# Reshaping a minibinder against SecB

A phenylalanine sits on a beta strand of SecB, its aromatic ring close to a neighbouring helix. That strand and helix form the site for a 67-residue minibinder, which lays its third strand alongside the target's and brings a helix of its own to the interface. The target, preprotein translocase subunit SecB from Gammaproteobacteria, is a chaperone that keeps proteins unfolded for export.

Target sequence: MDKELISQAIKSLELIDIHLYSTSIARFEEISADSYPDEMAQQNKISIKAEFLEKADESDDSKLIHAKVEFGLRFIEEEEGSDIKTLAEIEACFIAKYHQLADISEEAISEFMQFNVVHNVWPFWREHAFRSAAQAKLPTPMISLFKPASE

Starting binder: GKEETYEDETGNYKLTASAVVDKDDEDGGKRRIVLTVTVWYNNDAEGEALRRALEALLMMLAWAARQ

Backbone model:
Amino acid sequence: MDKELISQAIKSLELIDIHLYSTSIARFEEISADSYPDEMAQQNKISIKAEFLEKADESDDSKLIHAKVEFGLRFIEEEEGSDIKTLAEIEACFIAKYHQLADISEEAISEFMQFNVVHNVWPFWREHAFRSAAQAKLPTPMISLFKPASE
Amino acid sequence: GKEETYEDETGNYKLTASAVVDKDDEDGGKRRIVLTVTVWYNNDAEGEALRRALEALLMMLAWAARQ
């Protein structure tokens, strides 16, 4: 982690919006908060897609950076032979928008996206997943508070 | 484009990373860069999976910068 690049990115990028882009809840087996296999486990997905122009022009529109952050969780059961059976899943995609306030290197953008974008969106995902599971009477998922890996 | 896939030997996580660079042929060939990282992980592997995913993203950006 380069402290100068992170400091430059924080000064040059402003978070202006986070919103839900899409979501789904799917039940593949008849499980519920009250009735699920003893050996049920959880798998998680995070997918980050960032798009930017290397040489943005002077217009305000070209200085917007969009990151799509997809989260997912699956309740699963391991079957004989190590096969995985998916019981239910919750997915959500969020858009995080940043305004580029000054010229910034691609390395500084990458450092910021890696450390800050997931951190910025994580509380929205956690709340969404807990609420969605409760509303669908699915088991409560395990989603901790997000902590930076190496602080 | 470039793509990398990694699966942990214990099966606790799996990731895919990719980068695409598009050049606009008009007026100077502006470069559009799209980076994608996807990771699947079991709960107890979250820290390692996220760290590995971030490292893969850096490698994709370094590659894209040379295109």

The structures and binding effects described here, however plausible, are computed predictions rather than measurements. Every mutation is in the binder, and each variant is built from and compared with the best design so far, called the reference.

## 1. Positions 35, 39, 43 and 51

This variant puts glutamine in place of Leu35, tryptophan in place of Val39, serine in place of Asn43 and glutamine in place of Arg51. It is predicted to bind far more weakly.

In the reference, strand residues Leu35 and Val39 pair with the backbone of SecB's Ala50 and Ile46, while loop residue Asn43 meets the target's Gln42 and Asn44. Arg51, on the helix, hardly reaches SecB. The variant has no reliable placement, perhaps because its strand is disturbed, but no single mutation can be blamed.

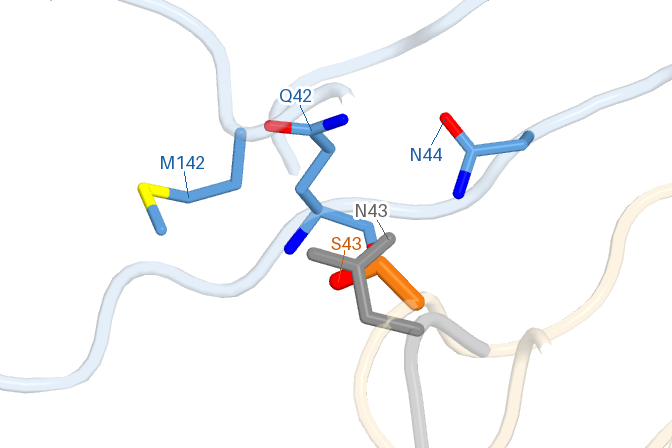
Serine (orange) in place of Asn43 (gray), with SecB's Gln42, Asn44 and Met142 in blue. Here and below, any dashes link polar atoms that lie close in one sampled model; the discussion ignores those that don't recur across predictions.

## 2. Positions 33, 38, 41 and 54

Aspartate in place of Ile33, leucine in place of Thr38, asparagine in place of Tyr41 and serine in place of Leu54 together give a large predicted loss.

Along the reference's strand, Ile33 rests on SecB's Phe52, Thr38 hydrogen-bonds to its Ser47, and Tyr41 covers its Asn44 and Ile46. Helix residue Leu54 meets the target's Gln114. No convincing complex emerges, and a charge beside the aromatic ring is one possible cause.

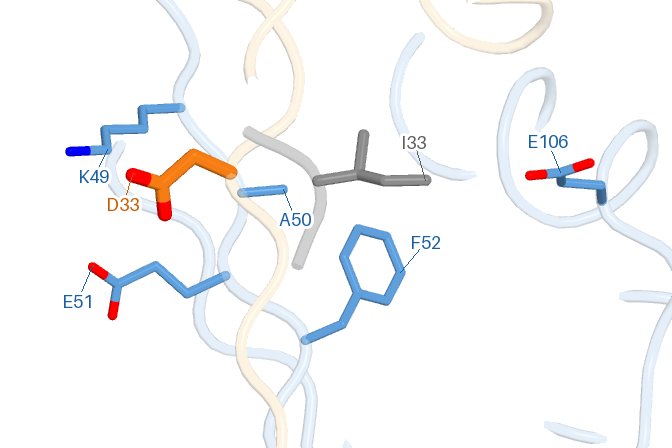
Aspartate in place of Ile33, with SecB's Glu51, Phe52 and Glu106.

## 3. Position 53

With phenylalanine in place of Ala53 on the helix, the design is predicted to bind more tightly and becomes the reference.

Alanine makes no lasting contact, whereas the ring reaches Ile46 and Ile48 on SecB's strand. Covering these nonpolar side chains probably accounts for the gain. Elsewhere, the binder's Asn43 adds a backbone hydrogen bond with the target's Gln42.

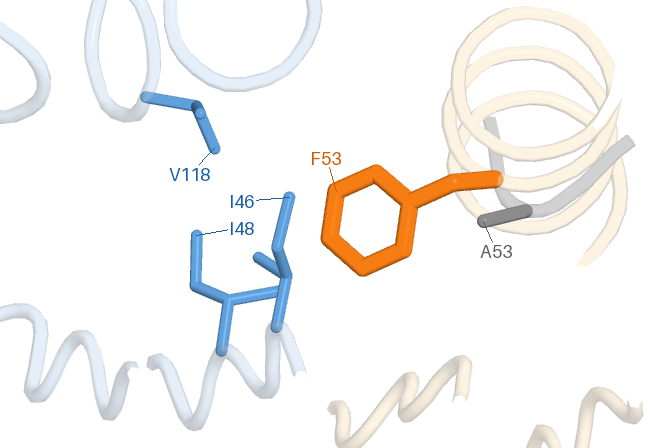
Phenylalanine in place of Ala53, with SecB's Ile46, Ile48 and Val118.

## 4. Position 50

One helical turn away, phenylalanine in place of Leu50 brings a large predicted loss.

Leucine lies against SecB's Phe146, and with the ring substituted the binder has no dependable position on the target. Both side chains are hydrophobic, so shape is the likely problem: a broad, rigid ring may not fit where leucine does.

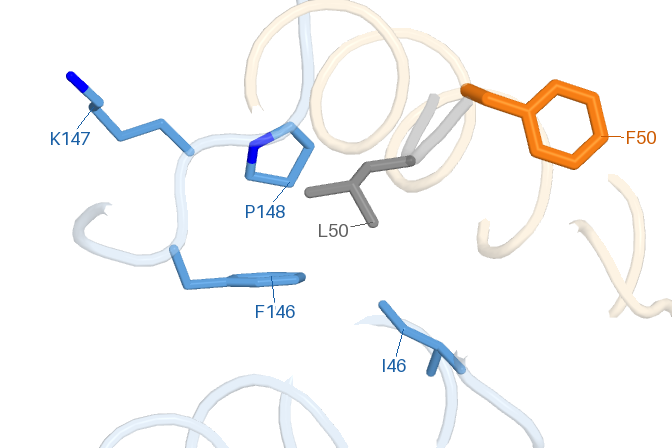
Phenylalanine in place of Leu50, overlaid on the reference's pose, with SecB's Ile46, Phe146 and Pro148.

## 5. Positions 34, 47, 51 and 54

The strand takes tyrosine in place of Val34, and the helix takes tryptophan in place of Gly47, histidine in place of Arg51 and glutamine in place of Leu54. Predicted binding is about the same, so the reference stays.

Tyr34 keeps valine's contact with SecB's Glu51 but loses its Lys49. Trp47 only grazes the target, and His51 meets SecB's Ala149 as arginine does. Gln54 stays on the target's Gln114 and trades its Pro148 for Phe115. Contacts seem mostly to be exchanged, though opposing effects could be cancelling.

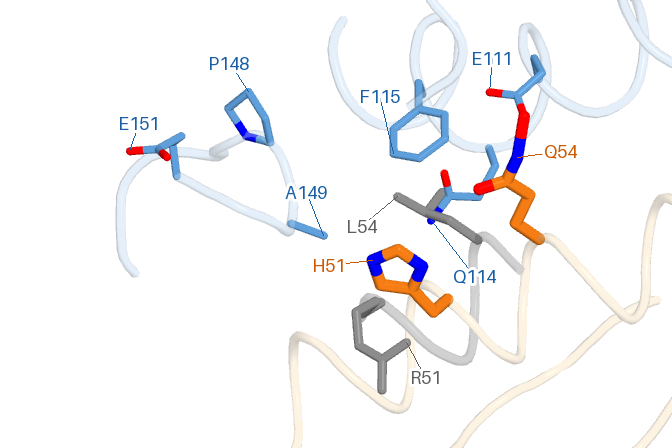
Glutamine in place of Leu54 and histidine in place of Arg51, with SecB's Gln114, Phe115, Pro148 and Ala149.

## 6. Position 33

A variant with only lysine in place of Ile33 is predicted to bind far more weakly.

Lysine keeps the backbone pairing and packing with SecB's Phe52 and also reaches its Glu54. However, the binder shifts, and its Phe53 comes off the target's Ile46 and Ile48. A long, charged side chain here appears to cost hydrophobic packing elsewhere.

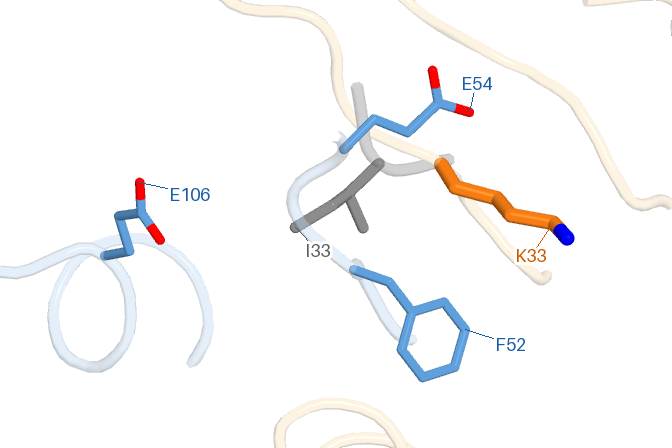
Lysine in place of Ile33, with SecB's Phe52, Glu54 and Glu106.

## 7. Positions 33, 46, 48 and 53

Here glutamate in place of Ile33 joins aspartate in place of both Glu46 and Glu48, and alanine in place of Phe53. The result is a large predicted loss.

On the reference's helix, Glu46 hydrogen-bonds to SecB's Ser144 and Glu48 has no regular partner. The variant cannot be placed reliably. It both removes the ring covering the target's Ile46 and Ile48 and puts a charge by its Phe52, and either could contribute.

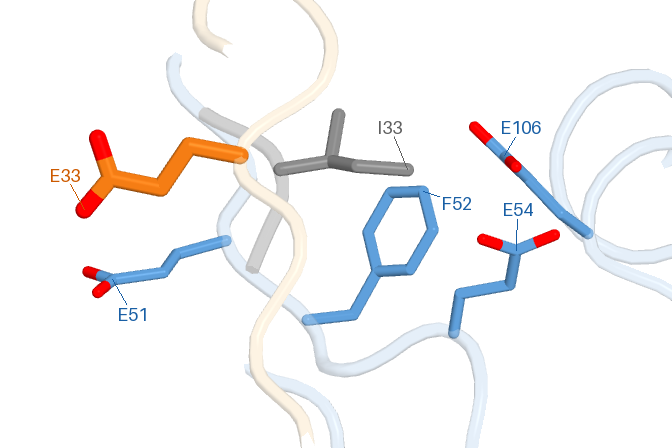
Glutamate in place of Ile33, overlaid on the reference's pose, with SecB's Phe52, Glu54 and Glu106.

## 8. Position 35

Valine in place of Leu35, on the strand, yields a predicted gain and is carried forward.

The backbone still pairs with SecB's Ala50, although the shorter side chain gives up touching its Phe52. On the binder's helix, Leu54 gains contact with the target's Phe146, and Ala65 with its Glu106. Valine's branching suits beta strands, and its smaller size may let the helix settle better.

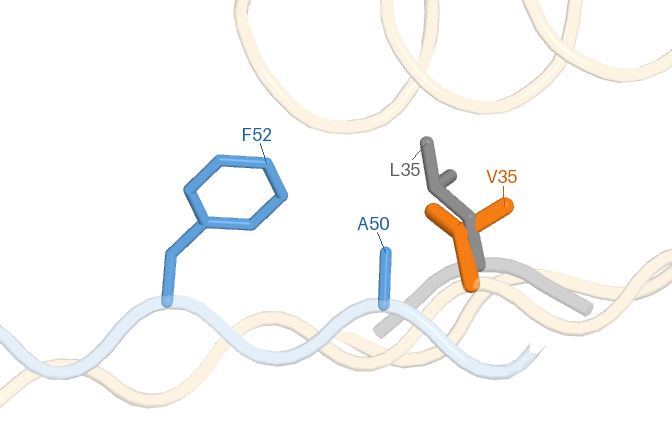
Valine in place of Leu35, with SecB's Ala50 and Phe52.

## 9. Position 54

Phenylalanine in place of Leu54 leaves predicted binding essentially unchanged, and the reference keeps leucine.

The ring stays against SecB's Gln114 and reaches its Val118, but contacts with the target's Phe146 and Pro148 disappear, as does a backbone hydrogen bond to Gln114. It looks like an even trade of the target's loop for its helix.

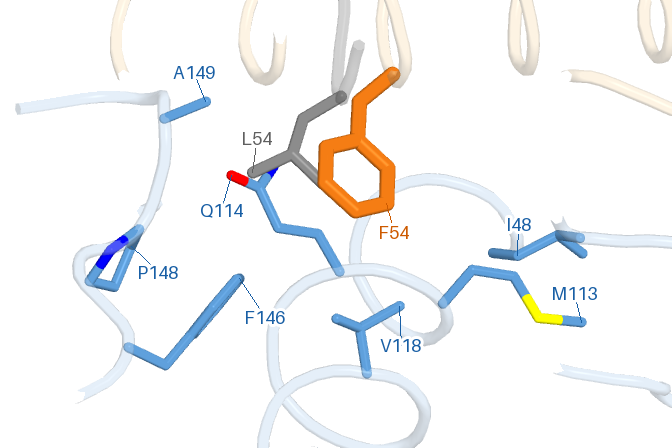
Phenylalanine in place of Leu54, with SecB's Gln114, Val118, Phe146 and Pro148.

## 10. Position 29

Arginine in place of Gly29, in a loop, makes no appreciable predicted difference and is not kept.

Glycine has no stable contact, and arginine merely brushes SecB's Glu54 and Lys55. The new side chain probably stays mostly in water.

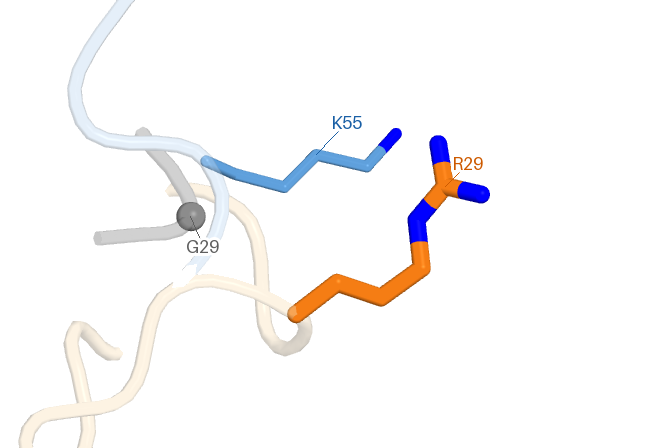
Arginine in place of Gly29, with the reference overlaid on the variant's pose beside SecB's Lys55.

## 11. Positions 30, 33, 54 and 57

This variant combines aspartate in place of Lys30, threonine in place of Ile33, and phenylalanine in place of both Leu54 and Leu57. It is predicted to bind more tightly and becomes the reference.

In the loop, where lysine only skims the target, Asp30 lies against SecB's Lys55 and hydrogen-bonds to the backbone of its Ala56. Thr33, uncharged and branched like isoleucine, preserves the contacts with the target's Phe52. On the helix, Phe54 meets SecB's Met113, Gln114 and Val118, while Phe57 exchanges the target's Ile48 for its Ala50, Ser110 and Met113. The binder's Arg31 loses its salt bridges.

The rings may jointly fill the space between SecB's strand and helix. Still, Phe54 alone is neutral in variant 9, and the credit belongs to the set.

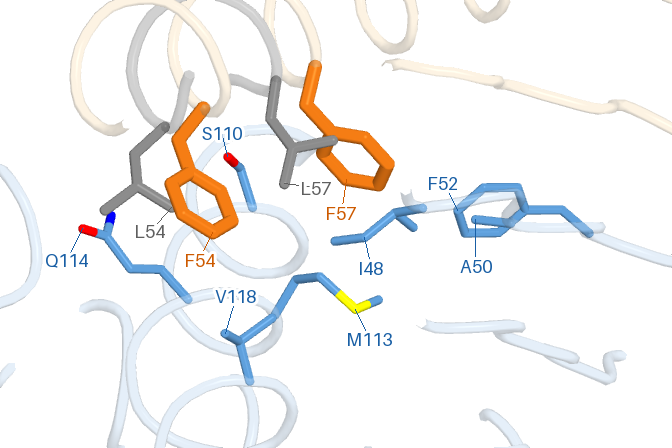
Phenylalanine in place of Leu54 and Leu57, with SecB's Ala50, Ser110, Met113, Gln114 and Val118.

## 12. Position 54

With threonine in place of Phe54, the design is predicted to bind more weakly.

Threonine contacts SecB's Ser110 and Glu111 instead of its Met113, Gln114 and Val118. A new backbone hydrogen bond to that serine apparently cannot repay the lost packing. Since leucine and, among other mutations, glutamine are tolerated in earlier designs, reach may matter more here than aromaticity.

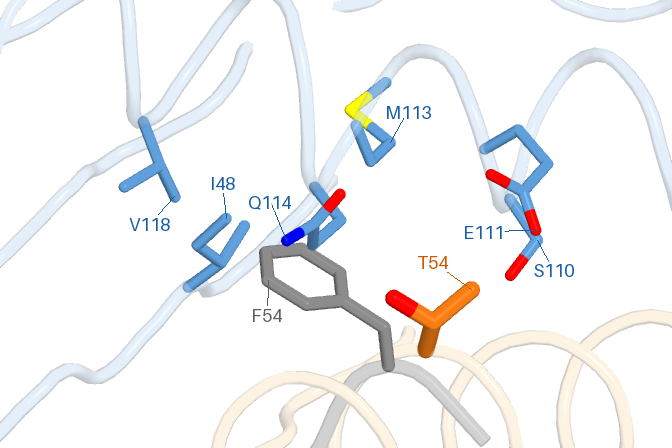
Threonine in place of Phe54, with SecB's Ser110, Glu111, Met113, Gln114 and Val118.

## 13. Positions 28, 31, 39 and 47

Lysine in place of Gly28, valine in place of Arg31, phenylalanine in place of Val39 and histidine in place of Gly47 produce a large predicted loss.

The glycines, in the loop and helix respectively, have little or no contact with the target. Strand residues Arg31 and Val39 pair with SecB's Glu54 and Ile46. As in variant 1, a bulky ring at binder position 39 accompanies an uncertain complex, which suggests crowding without isolating it.

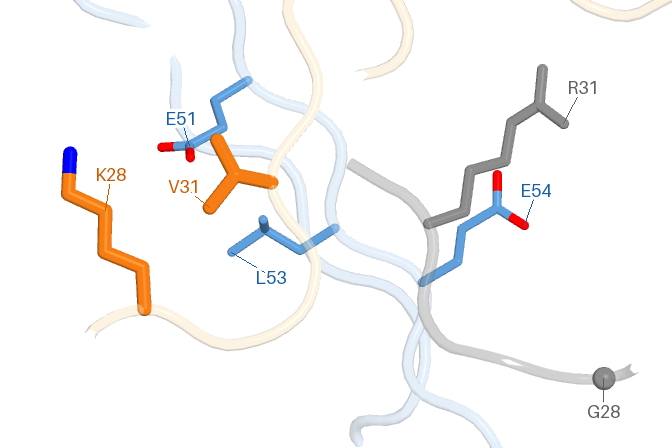
Valine in place of Arg31 and lysine in place of Gly28, overlaid on the reference's pose, with SecB's Glu51, Leu53 and Glu54.

## 14. Positions 32, 39, 53 and 58

The mutations are glutamate in place of Arg32, alanine in place of Val39, arginine in place of Phe53 and serine in place of Leu58. Binding is predicted to be far weaker.

In the reference, Arg32 forms a salt bridge with SecB's Glu51, Val39 and Phe53 meet its strand around Ile46, and Leu58 leans on its Glu106, Glu107 and Ser110. The variant has no trustworthy bound arrangement. Charge repulsion, lost packing and an arginine facing isoleucines are all plausible causes.

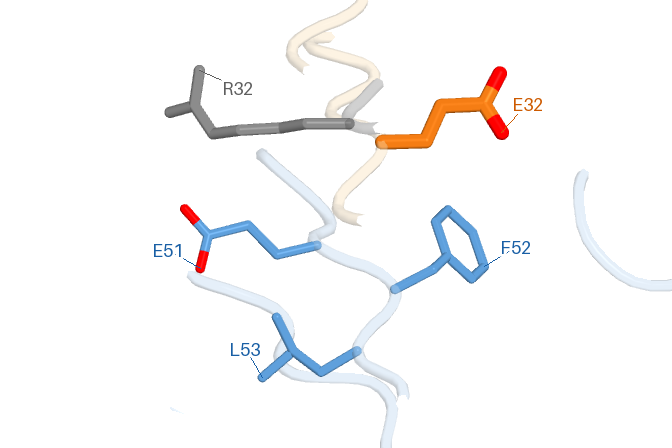
Glutamate in place of Arg32, with SecB's Glu51, Phe52 and Leu53.

## 15. Position 32

Leucine in place of Arg32, on the strand, is predicted to bind about as well as the reference, which stays.

The salt bridge to SecB's Glu51 disappears, and packing with that residue and the target's Leu53 dwindles to a light touch. The bridge seems dispensable, as is common where water competes for the charges.

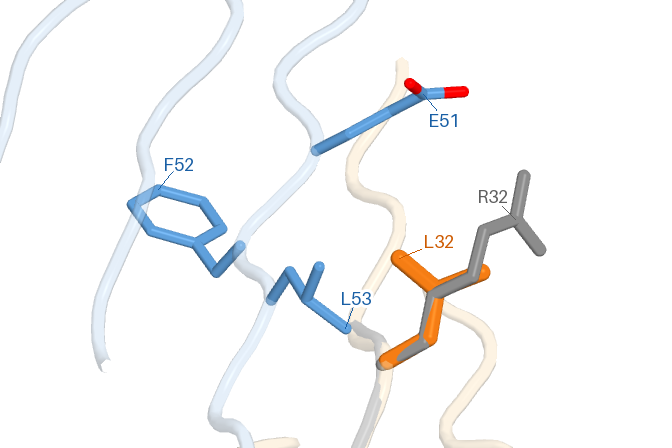
Leucine in place of Arg32, with SecB's Glu51, Phe52 and Leu53.

## 16. Position 38

Tyrosine in place of Thr38, also on the strand, gives no clear predicted change and is not adopted.

Both side chains lie across SecB's Lys45 and Ser47, but tyrosine lacks the hydrogen bond to the serine. Either that bond is worth little or the ring's larger surface compensates.

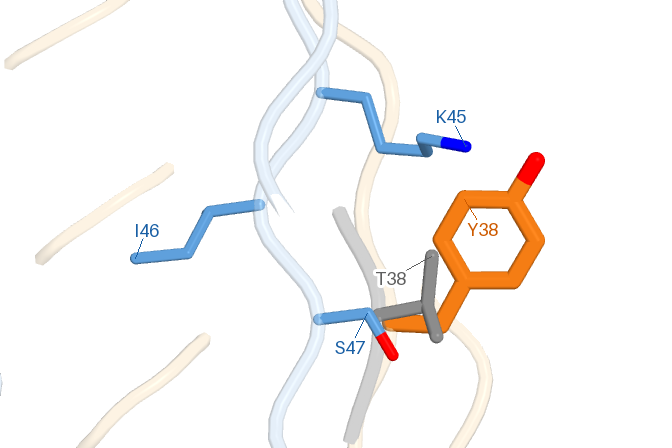
Tyrosine in place of Thr38, with SecB's Lys45, Ile46 and Ser47.

## What SecB wants from a binder

The best design is variant 11, which is predicted to bind far more tightly than the start. It differs by Asp30, Thr33, Val35, Phe53, Phe54 and Phe57.

Final binder: GKEETYEDETGNYKLTASAVVDKDDEDGGDRRTVVTVTVWYNNDAEGEALRRFFEAFLMMLAWAARQ

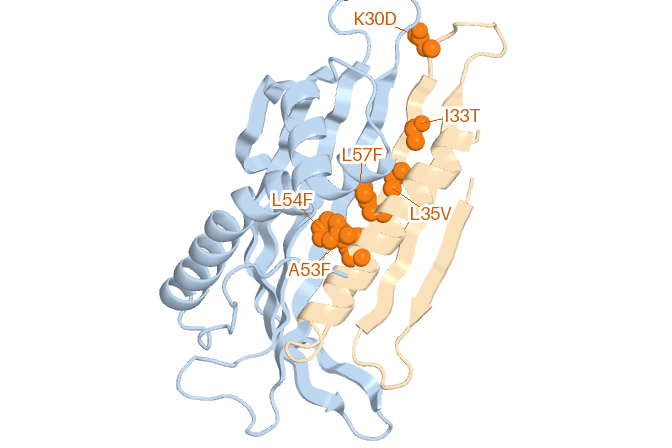
The final complex, with SecB pale blue, the binder pale orange and side chains that differ from the start as orange spheres.

The predictions favor a binder strand whose odd-numbered positions from 31 to 41 pair with SecB's backbone from Glu54 to Asn44. They prefer uncharged, branched side chains in the middle of this run: isoleucine or threonine at 33 and valine at 35. Valine is also the safest choice at 39, though its replacements appear only alongside other mutations. Binder positions 32 and 38, like loop position 29, look more forgiving.

On the binder's helix, the predictions favor fitted hydrophobic packing. That means leucine at 50 against SecB's Phe146, phenylalanine at 53 over its Ile46 and Ile48, and a side chain at 54 long enough to reach its Gln114. Phe57 and the loop's Asp30 are supported only as part of a group. The main things to avoid are a charge at binder position 33, phenylalanine at 50, a short polar residue at 54 and, less certainly, a bulky ring at 39.